# A minibinder against an ECF sigma factor from Reichenbachiella

The starting design was a 68-residue minibinder with four helices, directed at an RNA polymerase sigma-70 factor of the ECF subfamily from Reichenbachiella (possibly one domain of it). All structures and binding outcomes here were computed, and none was measured.

Target: MSHTLDQNHLDQNFKVLYFEYYATAQRTAMYVLKQADAAEDVAQNVFLKLWDKRDQLDQLNNPKAYIIQMARNGALDVIKKVAHLSEEHIPLVFEEEFADESVENEEMRQAIEKAVAELSPKCRLVFSLSRFEGLSNSEIAEHLDVSIRTVETQISNALKSFRTDLRHYFVEFLGWVIFVASQSIS

Starting binder: PPPFLNPDGSPSYPGRFWARVFGPKVAVILARAARGEDPIDDMRALLRAQGFTPDEIDELLEEAARRR

Computed backbone of the complex, before any changes:
């Protein structure tokens, strides 16, 4: 029943999703994995699968959520297959401006990156979707097919881990909030 | 001086991290403090909501006060 003009329309639908969401797939895989090459492979595989289903792409109610789920699943499959990971440091995928920062700020940045990298893959994904992608707990629960209680627990675990690993900087942050609050009173 | 800002006033990477973790609730704390409210109770509530125990919260806030 399909005809030649439908083929051009289907190809264009795929291209729109590719340009809109390729970076999303790559970032999601990076939040799970700590290896850029593997995350790129996951993102490419996500879009190979979307190409195979390109006649169904206009039926997606939430393409971003679907792509996040595919990227997470692909990345978790890589972890299952690669029992001995050689990756030791996660590249920054977050917004960052580093120019003119002090040595102390650089040390803090490195400590934060290490602490995030040391979270378990599922915990790191949930935390990153919440804090860096701005998804609500209910959106994360729906997209990852987990309970909202699971999402809340993973975020809490991440913050408790940061309390241990980043205690010095966390205490400094609290002190800074108290200081700024005292200035506002006057 | 705030250690969480770049010289041009934009948030540094550490500042962006903590602002994403606590920022909306921090803004509420600062607004209430500007009206004369004690920020400590609000900070305890923030930490309780994140799953910290009362003993952990006491320890963190005591250490933060010593570092001022």
């Amino acid at each position: 029943m399909s005809h030649t003009l439908d083929q051009n329309h289907l190809d264009q639908n795929f291209k729109v999703l590719y340009f809109e969401y390729y970076a999303t797939a790559q970032r999601t895989a990076m939040y799970v994995l700590k290896q850029a090459d593997a995350a790129e492979d996951v993102a490419q595989n996500v879009f190979l699968k979307l190409w195979d289903k390109r006649d169904q792409l206009d039926q997606l109610n939430n393409p971003k959520a679907y792509i996040i789920q595919m990227a997470r699943n692909g990345a978790l499959d890589v972890i299952k297959k690669v029992a001995h990971l050689s990756e030791e440091h996660i590249p920054l995928v977050f917004e960052e401006e580093f120019a003119d920062e002090s040595v102390e700020n650089e040390e803090m940045r490195q400590a934060i990156e290490k602490a995030v990298a040391e979270l378990s893959p599922k915990c790191r994904l949930v935390f990153s979707l919440s804090r860096f992608e701005g998804l609500s707990n209910s959106e994360i629960a729906e997209h990852l097919d987990v309970s909202i209680r699971t999402v809340e627990t993973q975020i809490s675990n991440a913050l408790k881990s940061f309390r241990t690993d980043l205690r010095h900087y966390f205490v400094e942050f609290l002190g800074w909030v108290i200081f700024v609050a005292s200035q506002s009173i006057s | 001086p705030p250690p969480f800002l770049n010289p041009d006033g934009s948030p540094s990477y550490p500042g962006r991290f903590w602002a994403r973790v606590f920022g909306p609730k921090v803004a509420v704390i600062l607004a209430r403090a500007a009206r004369g409210e004690d920020p400590i109770d609000d900070m305890r509530a923030l930490l309780r909501a994140q799953g910290f125990t009362p003993d952990e919260i006491d320890e963190l806030l005591e250490e933060a006060a010593r570092r001022r």

The binder's first helix lay against target M108, I112 and F132. Its other helices lined a largely hydrophobic target stretch from F170 to A181, with salt bridges to target R163 and R167 at the edge. Each candidate was made from, and compared with, the best design so far, called the template. Mutations always refer to the binder.

## 1. L5K+L46F

The first candidate ranked higher and became the template. In helix 3, L46 had made no steady target contact, whereas F46 packed against target F170 and F173. K5, in a loop, only grazed target S102 and E104. The added aromatic packing was a plausible cause, but the pose also shifted, and neither mutation was tested alone.

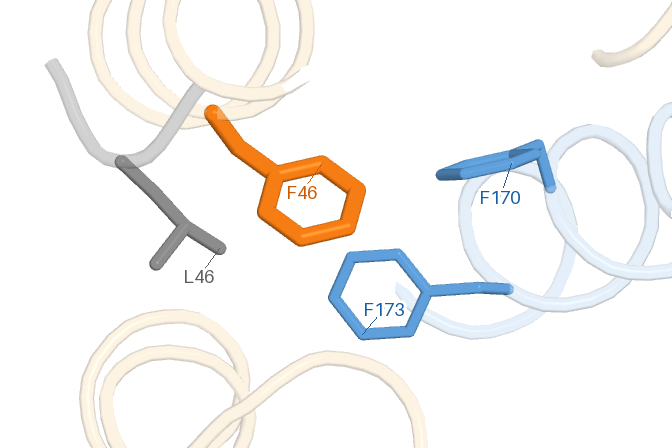
L46F beside target F170 and F173, with the old side chain gray, the new one orange and target residues blue. Only one of the repeated predictions is pictured each time, with dashes for its possible hydrogen bonds; the text follows the consensus of the predictions, so the two can differ.

## 2. F17Q+V21I

This pair was predicted to be harmless but no improvement, and the template stayed. In helix 1, F17 had packed on target M108 and I112, while polar Q17 only brushed F98. I21 kept valine's contacts with target I112 and R131 and added F132. A loss and a gain may have cancelled.

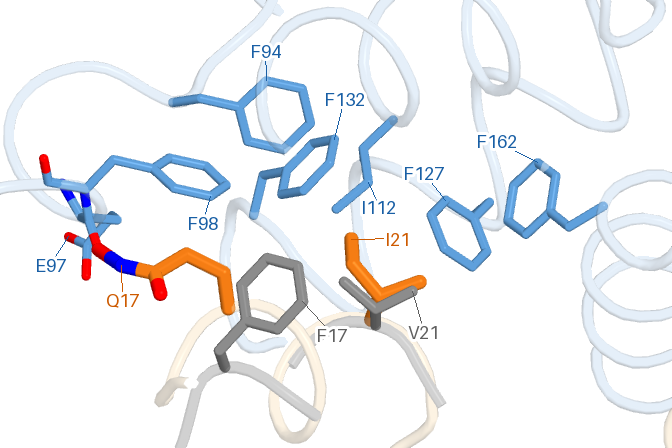
F17Q and V21I with target residues including F98, I112 and F132.

## 3. A64L

A64L ranked lower and was dropped. The helix 4 alanine had rested on target L174, and leucine also reached V171. However, the pose shifted, and binder R20 lost its backbone hydrogen bond to target R131. The bulkier side chain may have displaced a helix that already sat close.

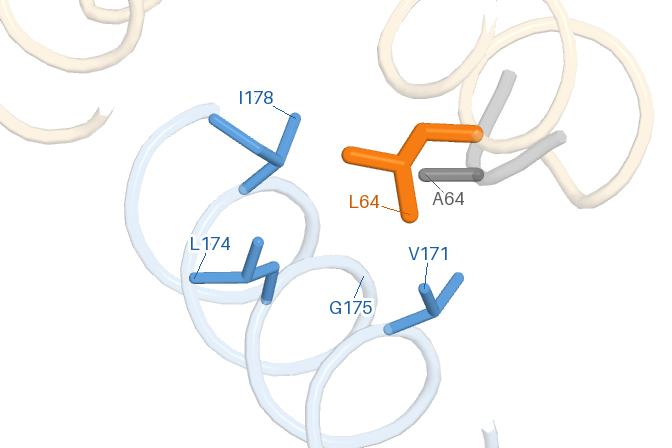
A64L with target V171, L174, G175 and I178.

## 4. V26I

Predicted to be helpful, V26I entered the template. Both residues packed from helix 2 onto target F173, and isoleucine's extra carbon perhaps filled that space better. Contacts also changed in helix 1, where binder R16 gained target F98 and binder W18 gained I112, so the benefit may have been indirect.

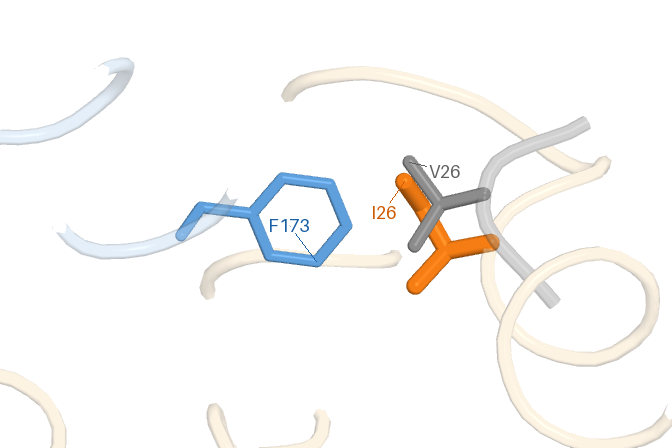
V26I next to target F173.

## 5. M43R+G51E

These mutations ranked far lower and were discarded, with no reliable pose to inspect. M43, in helix 3, had nestled against target L174, V177 and I178, a nonpolar patch ill suited to a charge. G51 had hydrogen-bonded through its backbone to target R163, from a loop that may have needed glycine's flexibility. Either change could have been responsible.

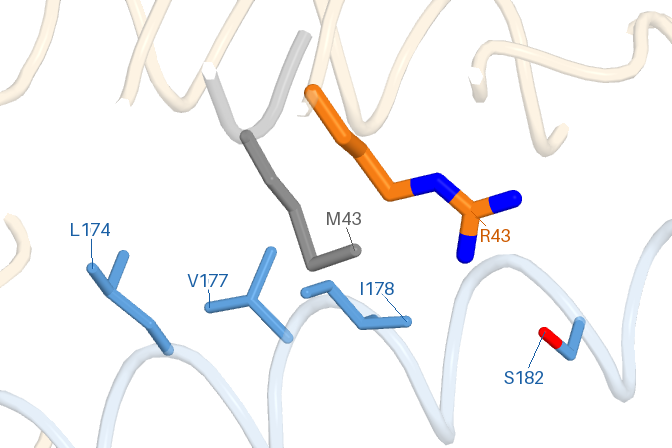
M43R with target L174, V177, I178 and S182.

## 6. Y13I+R35N

The prediction for Y13I+R35N was strongly harmful, and the template was retained. Y13, in helix 1, had packed against target W176, while R35, in helix 2, had only skimmed S184. Losing the aromatic ring seemed the likelier cause, but the candidate had no dependable pose and the two effects could not be separated.

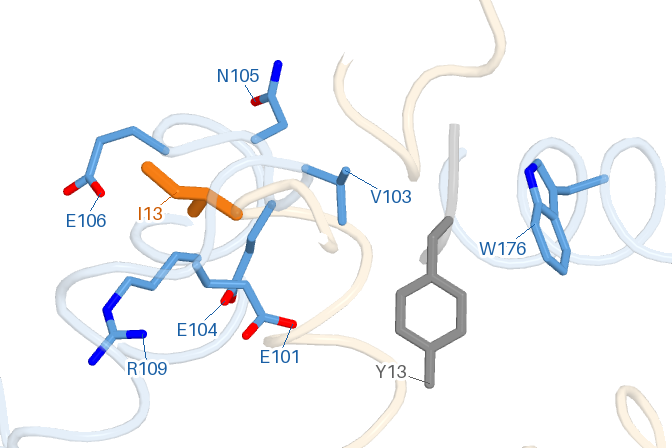
Y13I, laid onto the earlier design's pose, with target residues including N105, R109 and W176.

## 7. P1M

P1M left the ranking about level and was not adopted. The N-terminal proline had made glancing contact with target E107, and methionine found no steady partner, consistent with a loose chain end contributing little.

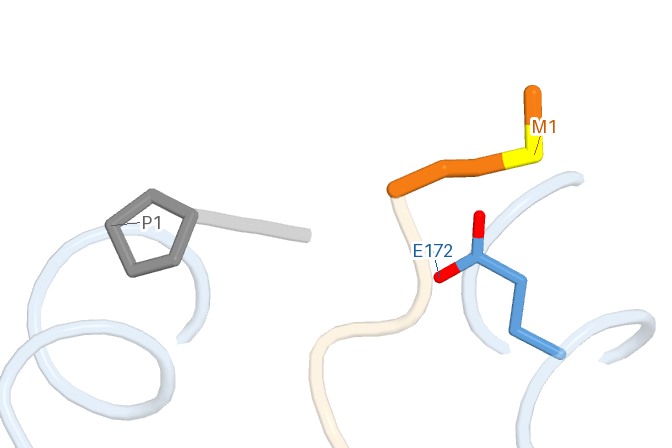
P1M near target E172, with the old binder laid onto the new pose.

## 8. P2I

This candidate ranked lower, so the template stood. P2 had lacked a steady contact, and isoleucine came only lightly against target E104, M108 and E172. Meanwhile, binder F17 lost target R109 and E113, and binder W18 lost I112. The marginal new contacts apparently did not offset the looser packing of helix 1.

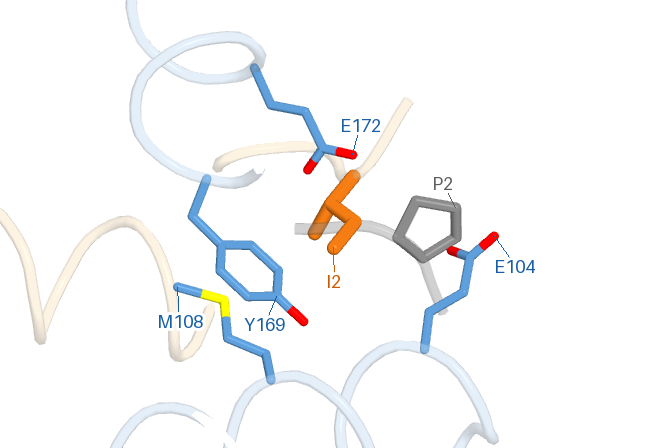
P2I with target E104, M108, Y169 and E172, the old binder laid onto the new pose.

## 9. V21I

On its own, V21I was predicted to be very harmful and was rejected. Valine had fitted among target I112, F127 and F132. Isoleucine kept only F132 and the backbone hydrogen bond to R131. The same mutation had been tolerated in candidate 2, alongside F17Q and before V26I, suggesting that the room available here depended on the surrounding residues.

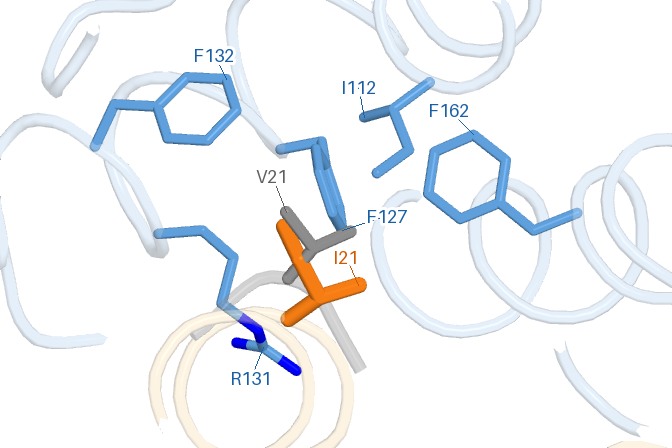
V21I among target I112, F127, R131, F132 and F162.

## 10. F17L

F17L ranked higher and was carried forward. Phenylalanine had spread across target V93, F98, R109, I112, E113 and F132, whereas leucine touched only R109, I112 and F132. Nearby, binder V21 exchanged target I112 for F162. A smaller hydrophobic side chain may have let helix 1 settle more comfortably, despite its narrower reach.

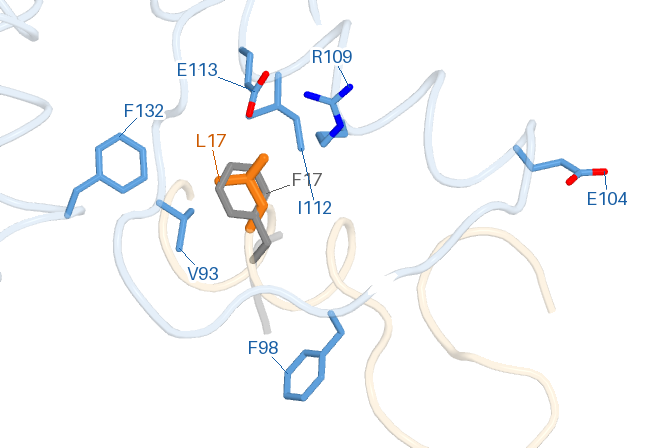
F17L with target residues including F98, R109, I112 and F132.

## 11. L17Y+L60F

Together, these two aromatic replacements ranked much lower and were set aside. Y17 kept target R109 but traded I112 and F132 for V93 and F98. In helix 4, F60 lay against target R167 as leucine had, while binder L61 and R68 lost target L174 and I178. Either ring could have disturbed the fit.

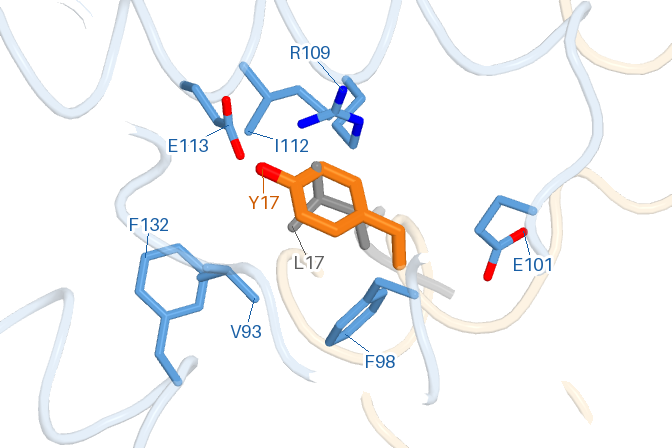
L17Y with target residues including V93, F98, R109, I112 and F132.

## 12. F52V

A large drop in rank followed F52V, and phenylalanine was kept. From the loop between helices 3 and 4, F52 had bridged target R163 and F170. Valine reached only R163, and binder Q50 also lost F170. The short side chain probably left this aromatic patch poorly covered.

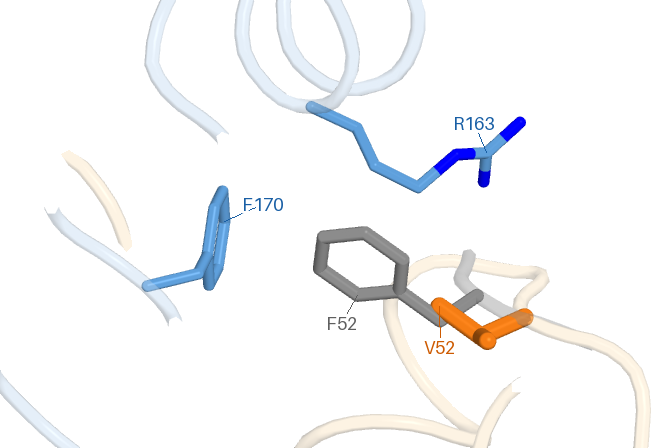
F52V beside target R163 and F170.

## 13. R68Q

R68Q was predicted to be harmless, with no advantage to justify a new template. Both C-terminal residues packed on target I178. Arginine's hydrogen bond to target S182 gave way to one from glutamine to the backbone of G175, apparently an even exchange.

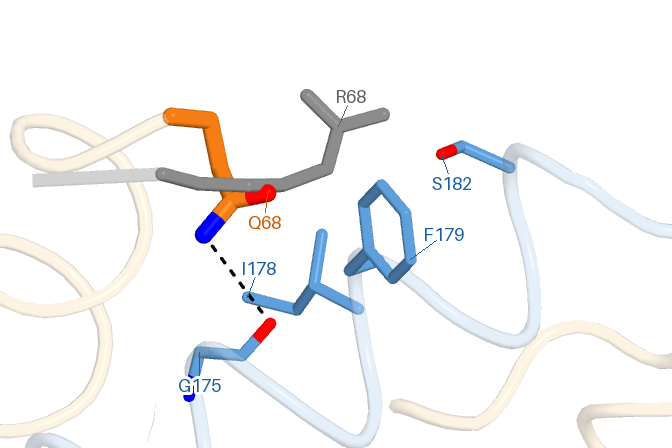
R68Q with target G175, I178, F179 and S182.

## 14. E63R+A64F

This helix 4 pair ranked far below the template and was abandoned, its pose too uncertain to interpret. E63 had formed a salt bridge with target R167, which arginine could not maintain. Phenylalanine added bulk against target L174, where leucine had already fared poorly. Charge repulsion and crowding were both plausible.

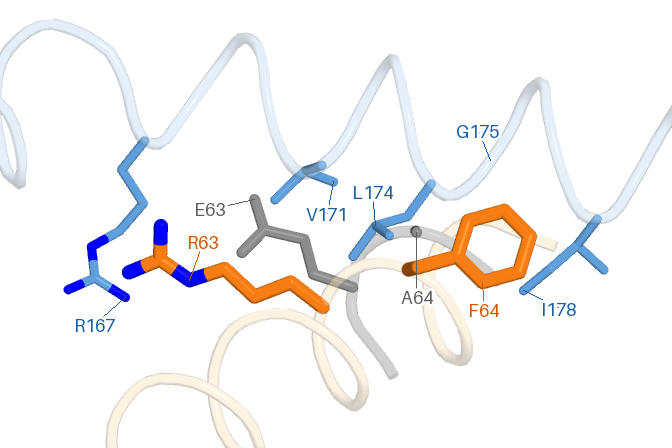
E63R and A64F with target residues including R167, V171 and L174.

## 15. M43I+E63R

M43I+E63R was predicted to be severely harmful, leaving the template unchanged. The shorter, branched I43 held target L174 and V177 but lost I178. R63 still packed on target V171, but placed a positive charge near R167, which now paired with binder E59. Both candidates carrying E63R had fallen sharply, implicating the charge reversal without isolating it.

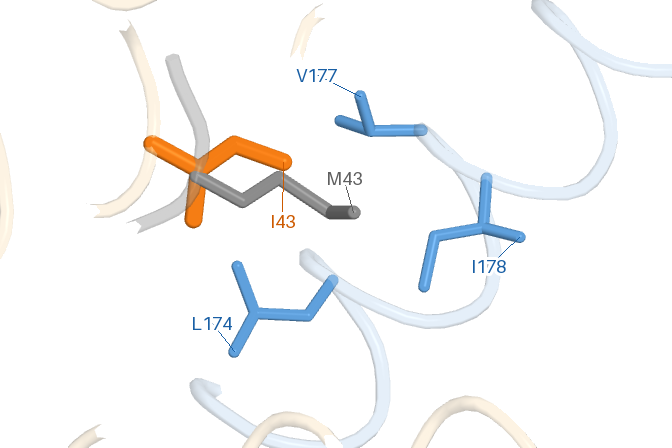
M43I against target L174, V177 and I178.

## 16. P1M+P2I

In combination, these mutations ranked higher and gave a new template. The two prolines had offered almost no target contact. Now M1 packed on target W176 and F179, while I2 packed on Y169 and E172 and made a backbone hydrogen bond to E172. Binder P3 also gained target W176.

Separately, P1M had been neutral and P2I unfavorable. Replacing both rigid prolines may have freed the tail to lie along the target, although F17L had entered the template since those tests and could also have mattered.

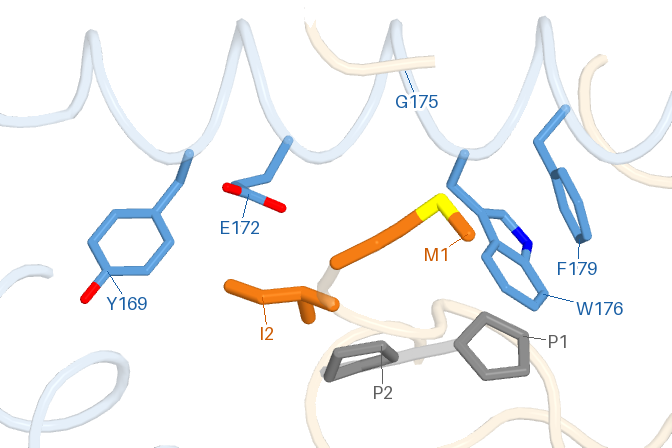
P1M and P2I with target residues including Y169, E172, W176 and F179, the old binder laid onto the new pose.

## The final design and the target's preferences

The best design carried P1M+P2I+L5K+F17L+V26I+L46F. It ranked far higher than the start, with a confidently predicted interface.

Final binder: MIPFKNPDGSPSYPGRLWARVFGPKIAVILARAARGEDPIDDMRAFLRAQGFTPDEIDELLEEAARRR

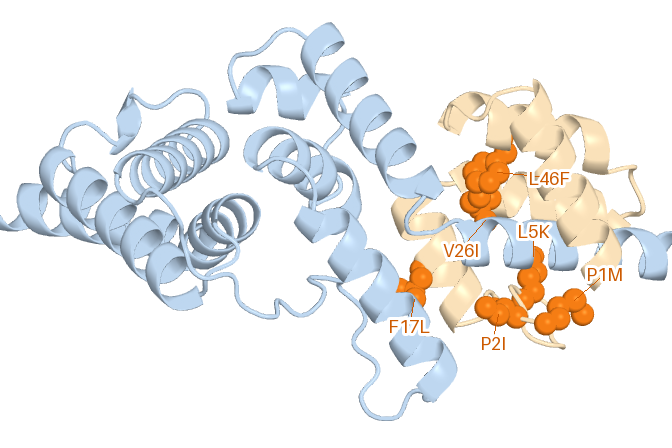
The final complex, with the target pale blue, the binder pale orange and side chains that differ from the start as orange spheres.

The predictions favored a hydrophobic core around target F170 and F173, formed by binder W18, F22, I26, F46 and F52, with M43 spanning target L174, V177 and I178. Near target I112, they preferred the modest side chains of binder L17 and V21. At the edges, the best design kept an acid at binder position 63 opposite target R167, a small residue at 64, glycine at 51 and tyrosine at 13. Hydrophobic residues at positions 1 and 2 were favored when introduced together, while position 68 accepted either arginine or glutamine.

The clearest changes to avoid were shrinking binder F52, enlarging A64, and enlarging V21 beside a bulky residue 17. On the weaker evidence of paired mutations, the predictions also disfavored replacing M43 or Y13 and setting a positive charge against target R167.